# Substitutions in a nanobody against a core-binding domain protein

The target is a core-binding (CB) domain-containing protein from Peptococcaceae.

Target sequence: MRASYKKYPEMLVNQLLDQLSDIARQSRAGWVKTRRVRYHQVKPFIHFLGSRFRLKDIRDIQPMHVQAYIKYRLENEKVSDKTVFTDISTIRFWHRQIPMRRYLIPINKLLLGELLLNGQEFRQKW

Starting nanobody, numbered sequentially rather than by an antibody scheme: QVQLVESGGGLVQAGGSLRLSCAASGSISRILKMGWYRQAPGKQRELVAAIVLKIDIYYADSVKGRFTISRDNAKNTVYLQMNSLKPGDTAVYYCNLLILRRGEFYDYWGQGTQVTVSS

Predicted structure:
């Protein structure tokens, strides 16, 4: 079990990366060089999905996964606020190209608002 | 660690203006949000305006076009300019600061400042 657990997250990450690679090969969005840069920029998010959420299928990416990743990135003091917005933009670029995706990722106002604003309102009842 | 000092509340005639200020001091790490909430008697506290990640600005629908939030990053100070005030804007206004420290979100609140709008 313990040895299998350590390999299981790595296997899921590789499975997700293979799914993304298939999308990237079929993509005609933007310039080839830009797609290559964005592919490398999204890999940390894919790693996060496999490691943190044990996701098996990129079609199952949900707003809560993106919100969790935003929080994770904000915890790193070397990651600027602008970089976080670039992270979101890169995630959207690839997410829009996933065939038969099961969820939509809302606009930043709702995505960040749910993360940073709505939690405030719920806490005030305690 | 963190102290919030609010100023600028008071009594004003309908149609008038007020400017609220909130200065944050102390052990301030990464700021995620600076904002204003209000609570009228018998009502739940509600968001009025917020600046998120220095860039995104949110307003309650009831104040759009009348209120303007701004900040002075050098002073860690947030302002709320309130124009065309209505009796329905009467409430205690609270300054809010949300910070990220060592992987956790921490909320800080001011003591509140009364805004009263008379007919």

Every structure and binding outcome here comes from prediction, not measurement.

Step 1. In the binder, Y58 in CDR2 hydrogen-bonds to the target's K109 backbone and lies against target K109 and L117, while L98 and F105 in CDR3 touch target L116 and K71, respectively. What happens with Y58L, L98N and F105W? Prediction: The combination is expected to hurt, and the starting design remains the incumbent, the best so far. No reliable bound arrangement emerges, so contacts cannot tell us which substitution is responsible.

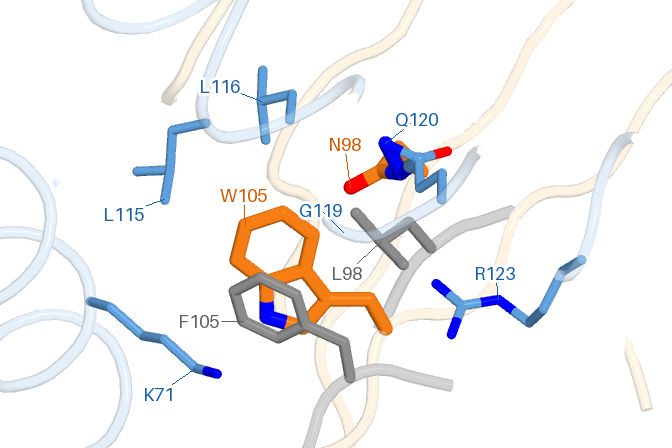
F105W and L98N, with old side chains in gray, new ones in orange, and target residues including K71 and L116 in blue. The close-ups each come from a single predicted structure, whose polar contacts are dashed; the text follows the consensus of the predictions, so the two can differ.

Step 2. Binder L32 in CDR1 grazes target L74 and L116, and L53 in CDR2 rests on target D81 and F85. How do L32Y and L53A fare? Prediction: Predicted affinity is lower, and the pair is dropped. The binder's placement is uncertain. Alanine may leave a gap, or tyrosine may crowd its neighbors.

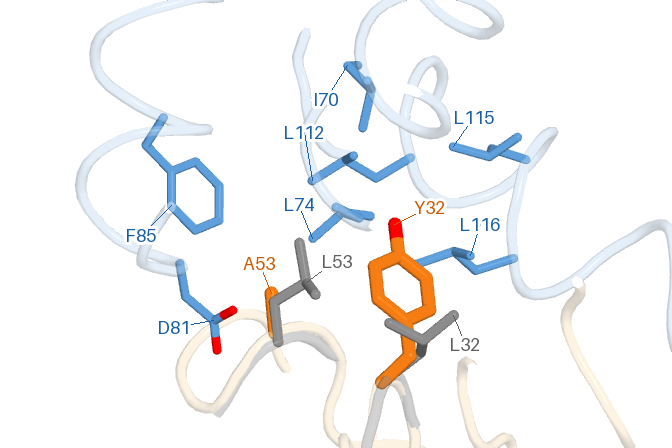
L53A and L32Y, overlaid on the earlier pose, with target L74, D81, F85 and L116.

Step 3. What about L98I and G103T in CDR3, where the leucine meets target L116 and the glycine only brushes target E75? Prediction: These are expected to hurt, so the incumbent stands. There is no trustworthy pose to inspect, though both new side chains branch close to the backbone and might disturb the loop.

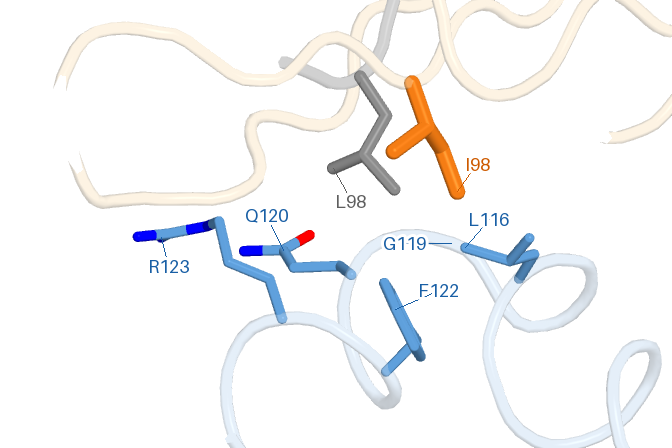
L98I near target L116, Q120 and R123.

Step 4. Binder D56 in CDR2 sits against target F85, with CDR3's L98 and F105 still on target L116 and K71. What follows from combining D56Y, L98N and F105W? Prediction: Predicted affinity is much higher, and this design becomes the incumbent. Y56 spreads over target F85, N108, K109 and L112 and hydrogen-bonds to N108. W105 covers target K71, E75 and L116, while N98 has no lasting contact. Elsewhere, binder E46 gains a salt bridge to target K125, and binder D107 loses one to target R123. An aromatic ring plausibly suits the nonpolar patch at target F85 better than a carboxylate does. The contrast with step 1 points toward D56Y, but that step also carried Y58L, so the credit is not settled.

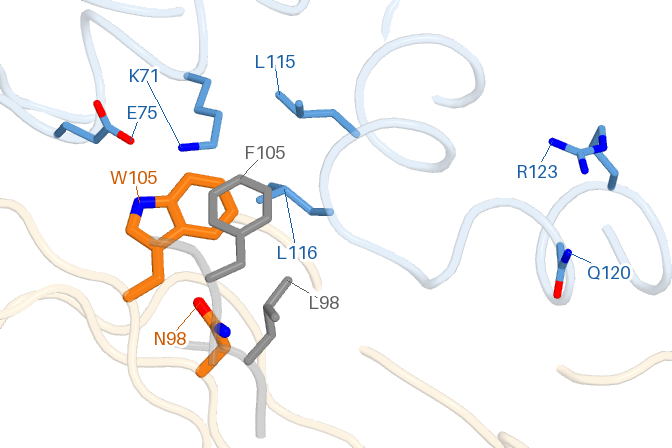
F105W and L98N with target K71, E75, L116 and R123.

Step 5. In CDR2, binder V52 nestles against target L116 and L117. What does the extra carbon of V52L do? Prediction: It is expected to help, and it is carried forward. Leucine keeps the same partners, while binder R30 and L100 now reach target L74 and the salt bridge from binder E46 disappears. The longer side chain probably fills this leucine-rich surface more snugly.

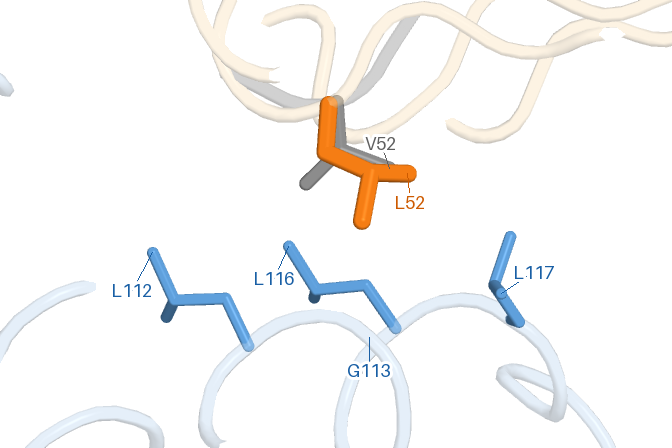
V52L beside target L112, G113, L116 and L117.

Step 6. Binder R30 in CDR1 forms a salt bridge with target D81, hydrogen-bonds to the target backbone at L74 and V79, and leans on L74. G103 in CDR3 skims target E75 and E77. Where do R30H and G103N lead? Prediction: Predicted affinity is much lower, and neither is kept. H30 touches target S80 and hydrogen-bonds to D81, and N103 meets target E75. Histidine, shorter and mostly uncharged, appears unable to replace arginine's salt bridge and backbone bonds, though G103N could contribute.

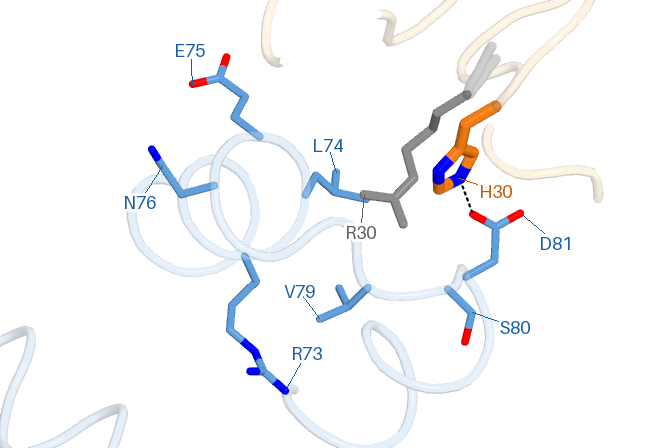
R30H with target L74, V79, S80 and D81.

Step 7. Within CDR2, I55 touches target F85. Binder Y58 now hydrogen-bonds to the target backbone at K109, L110 and G113 and lies along K109, G113 and L117. What should we expect from I55K with Y58L? Prediction: Predicted affinity is higher, giving a new incumbent. K55 still contacts target F85, presumably through its hydrocarbon stem. L58 gives up the hydrogen bonds and settles against target K109 and W126, while binder L52 picks up target L112. Closer nonpolar fit may outweigh the lost bonds, but neither substitution is tested alone.

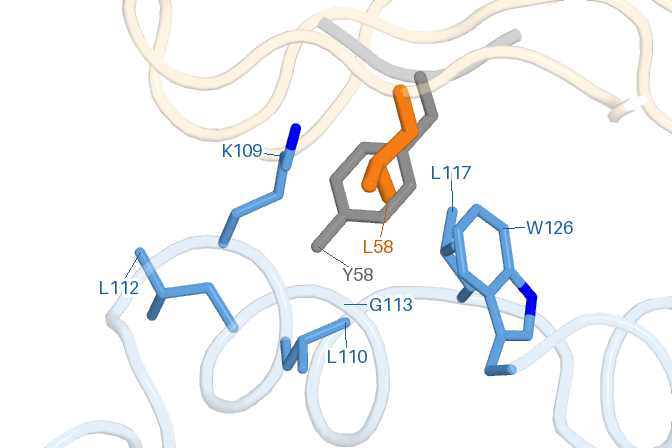
Y58L among target K109, G113, L117 and W126.

Step 8. Binder K33 in CDR1 rests on target L117, whereas E104 in CDR3 has no regular partner. How does the design respond to K33S and E104R? Prediction: Predicted affinity is about the same, and the incumbent stays. S33 only grazes target L116 and L117, and R104 remains unengaged. Binder R30 and L53 lose hold of target L74, but binder L32 and A50 gain packing on target L116 and L117, which may compensate.

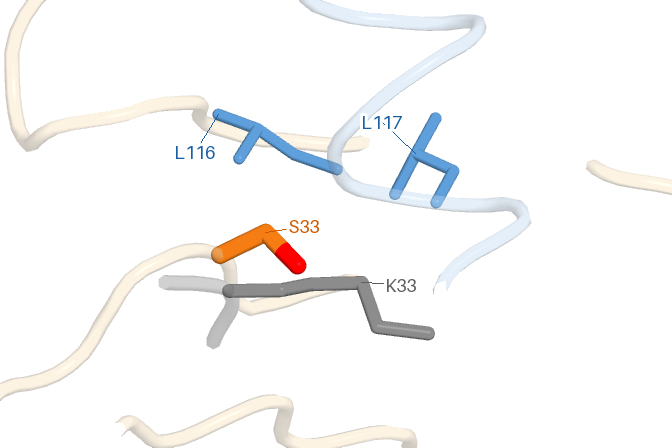
K33S next to target L116 and L117.

Step 9. G103 in CDR3 lies just within reach of the target's acidic E75. What comes of adding a positive charge with G103R? Prediction: It is expected neither to help nor to hurt appreciably, and is not adopted. Arginine also merely brushes target E75 and forms no salt bridge, suggesting that a nearby opposite charge is not enough.

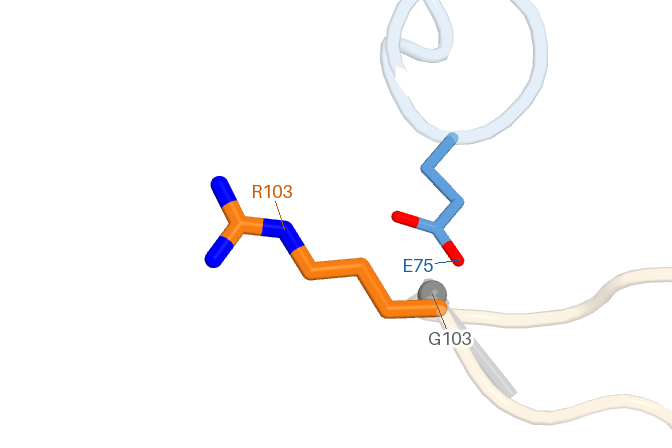
G103R near target E75.

Step 10. Binder R30 in CDR1 holds target L74, V79 and D81, while R102 and G103 in CDR3 lightly touch target E77 and E75. What is the effect of R30Y, R102K and G103N? Prediction: The set is expected to hurt badly and is discarded. Y30 lies on target L74 and hydrogen-bonds to the D81 backbone. K102 finds no stable partner, and N103 hydrogen-bonds to target K78. These new bonds probably cannot repay the loss of R30's salt bridge and backbone bonds.

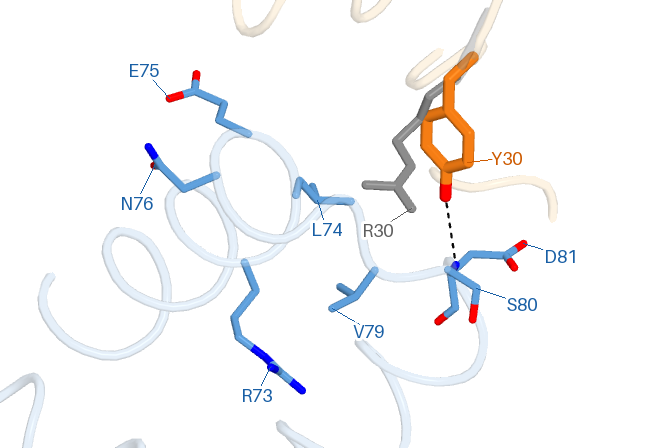
R30Y with target L74, V79 and D81.

Step 11. Suppose R30Y, replacing the CDR1 arginine bonded to target L74, V79 and D81, comes with L52W, replacing the CDR2 leucine on target L112 and L116. What then? Prediction: Predicted affinity is far lower, leaving the incumbent in place. No dependable complex is found. Losing arginine's bonds is a likely cause, and tryptophan may also be too bulky.

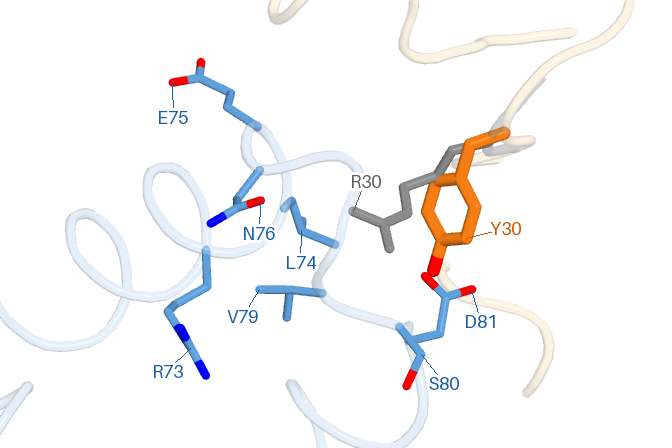
R30Y, superimposed on the earlier pose, with target L74, V79 and D81.

Step 12. Binder L32 in CDR1 skims target L74 and L116, and L58 in CDR2 contacts target K109 and W126. How do L32N and L58I compare with the incumbent? Prediction: They are expected to hurt, so both leucines stay. N32 remains at the margin, while I58 keeps target K109 but loses W126. Target L74 exchanges binder L100 for W105. Side-chain shape at position 58 may matter, although the polar substitution at 32 could share the blame.

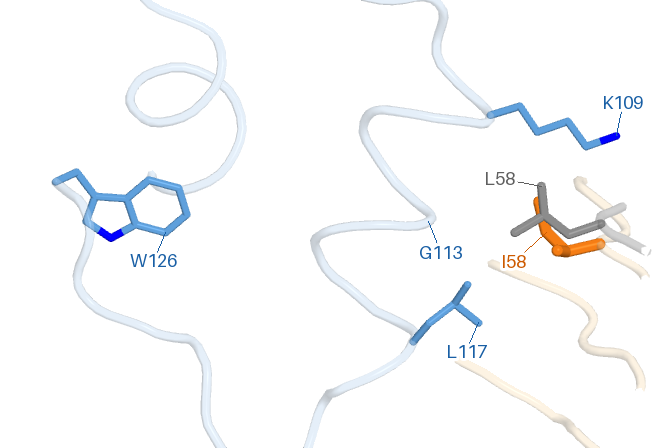
L58I with target K109, L117 and W126.

Step 13. What if we make I57E in CDR2, where isoleucine scarcely reaches target K109, and L100V in CDR3, where leucine sits on target L74 and E75? Prediction: There is little change in predicted affinity, and the incumbent is retained. E57 makes a backbone hydrogen bond to target K109, while V100 keeps only target E75. Binder L32 closes onto target L74 and L116, so gains and losses may cancel.

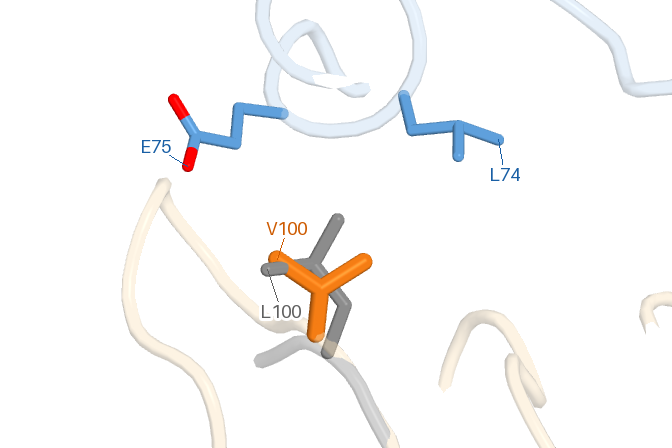
L100V beside target L74 and E75.

Step 14. In CDR1, R30 bonds to target L74, V79 and D81, and L32 brushes target L74 and L116. In CDR2, Y59 just reaches target W126. What do R30T, L32E and Y59H bring? Prediction: Much lower predicted affinity rules them out. The binder cannot be placed with confidence. Removing a positive charge and adding a negative one plausibly suits the region around target D81 poorly.

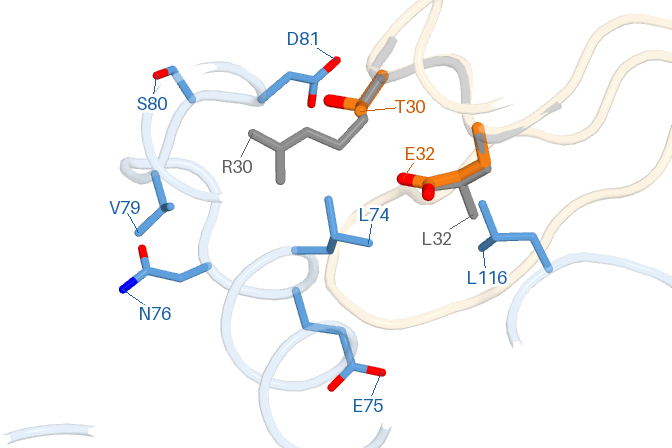
R30T and L32E, overlaid on the earlier pose, with target L74, D81 and L116.

Step 15. R30L replaces the CDR1 partner of target L74, V79 and D81, while L32R puts arginine nearby, at the fringe of target L74 and L116. How do they fare alongside K55R, at a CDR2 contact with target F85? Prediction: Together they are expected to hurt greatly, and the incumbent holds. L30 and R32 make only glancing contact, and R55 stays on target F85. New contacts with the target's Q124, K125 and W126 are apparently insufficient. It seems that arginine's exact placement matters more than the loop's net charge.

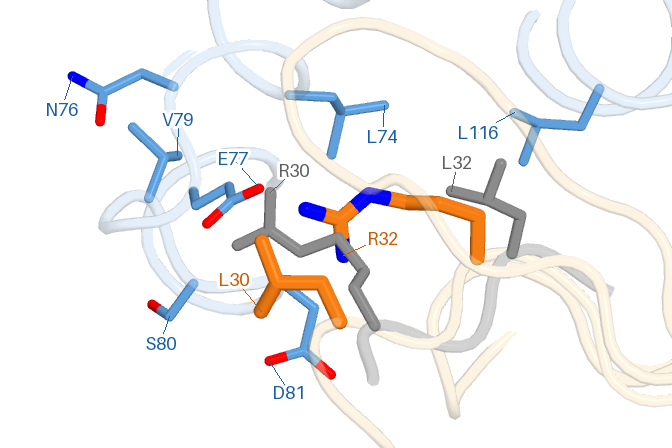
R30L and L32R with target L74, V79, D81 and L116.

Step 16. Binder R30 and K33 in CDR1 engage the target's L74, V79 and D81 site and its L117, respectively, while L52 in CDR2 meets target L112 and L116. What results from R30S, K33R and L52V? Prediction: Predicted affinity is much lower, and all three are set aside. No convincing pose is available, but serine is probably too short to reproduce arginine's bonds, and L52V reverses the favorable substitution of step 5.

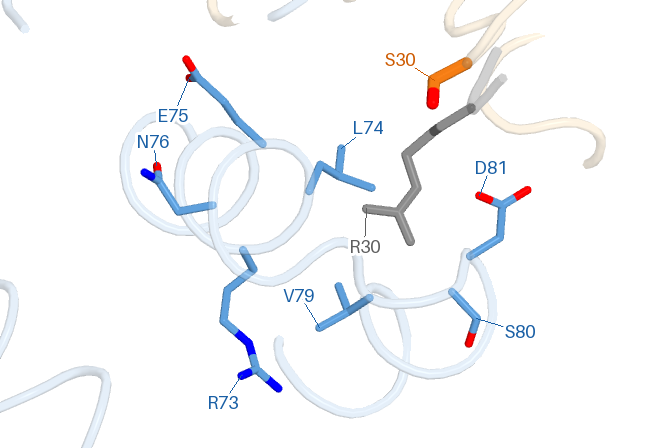
R30S near target L74, V79 and D81.

Step 17. In CDR2, L52 touches target L112 and L116; L53 touches target L74, F85 and L112; and Y56 spans target F85, N108, K109 and L112. What happens with L52E, L53R and Y56I? Prediction: This is expected to hurt severely, and the incumbent is unchanged. The bound arrangement is unresolved. Burying charges on a nonpolar surface is likely costly, and isoleucine cannot supply tyrosine's side-chain hydrogen bonding.

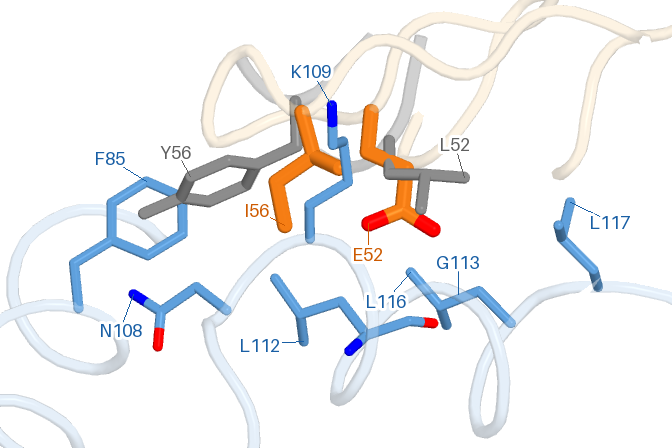
L52E and Y56I, superimposed on the earlier pose, with target F85, N108, L112 and L116.

Step 18. What does R30P do on its own, at the CDR1 position that bonds to target L74, V79 and D81? Prediction: Predicted affinity is far lower, so arginine stays. P30 makes no sustained contact, and binder L53 slips off target L74. Proline may also distort the loop, but the result agrees with every other step that removes R30, pointing to the lost arginine bonds as the common cause.

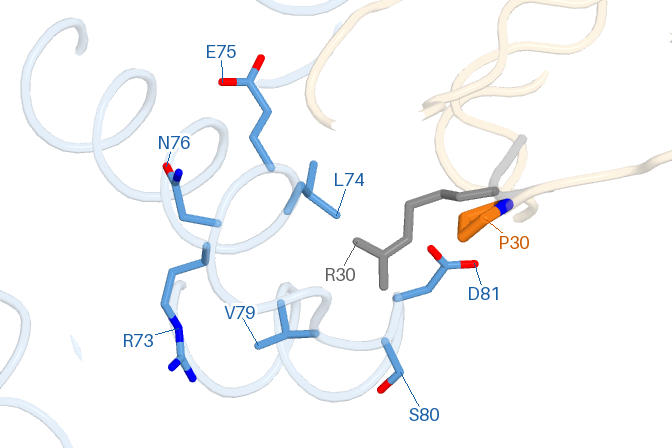
R30P with target L74, V79, S80 and D81.

The best design overall is the incumbent from step 7, carrying V52L, I55K, D56Y, Y58L, L98N and F105W. Its predicted affinity is much higher than that of the starting nanobody, and its interface is modelled with confidence.

Final sequence: QVQLVESGGGLVQAGGSLRLSCAASGSISRILKMGWYRQAPGKQRELVAAILLKKYILYADSVKGRFTISRDNAKNTVYLQMNSLKPGDTAVYYCNLNILRRGEWYDYWGQGTQVTVSS

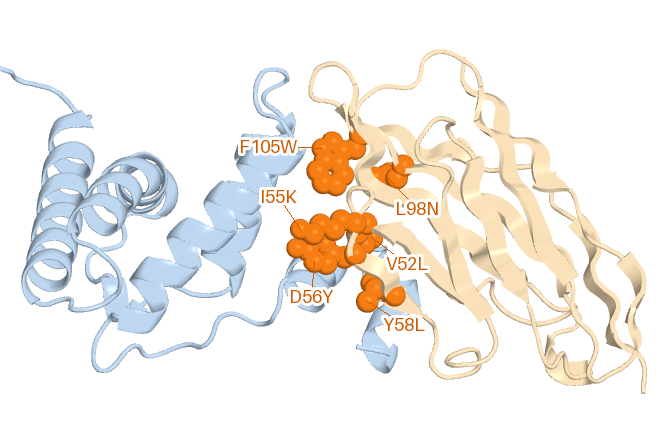
The whole final complex, with the target in pale blue, the binder in pale orange and side chains that differ from the start as orange spheres.

What, then, does this target want from a binder? The predictions favor arginine at binder position 30, long enough to pair with target D81 while bonding to the target backbone at L74 and V79. In CDR2 they favor leucines at 52, 53 and 58 and tyrosine at 56, which together cover target L74, F85, K109, L112, L116 and W126 and add a hydrogen bond to N108. In CDR3, the nonpolar L100 and aromatic W105 extend the contact to target K71 and E75. Several of these preferences rest on combined substitutions. The untested framework residues Y37, E46 and L47 also touch the target.

Binder positions 33, 57, 100, 103 and 104 each accept some substitution with little predicted change. The predictions argue against replacing R30, moving its charge to a neighboring position, or putting charged side chains in place of the leucines at 52 and 53.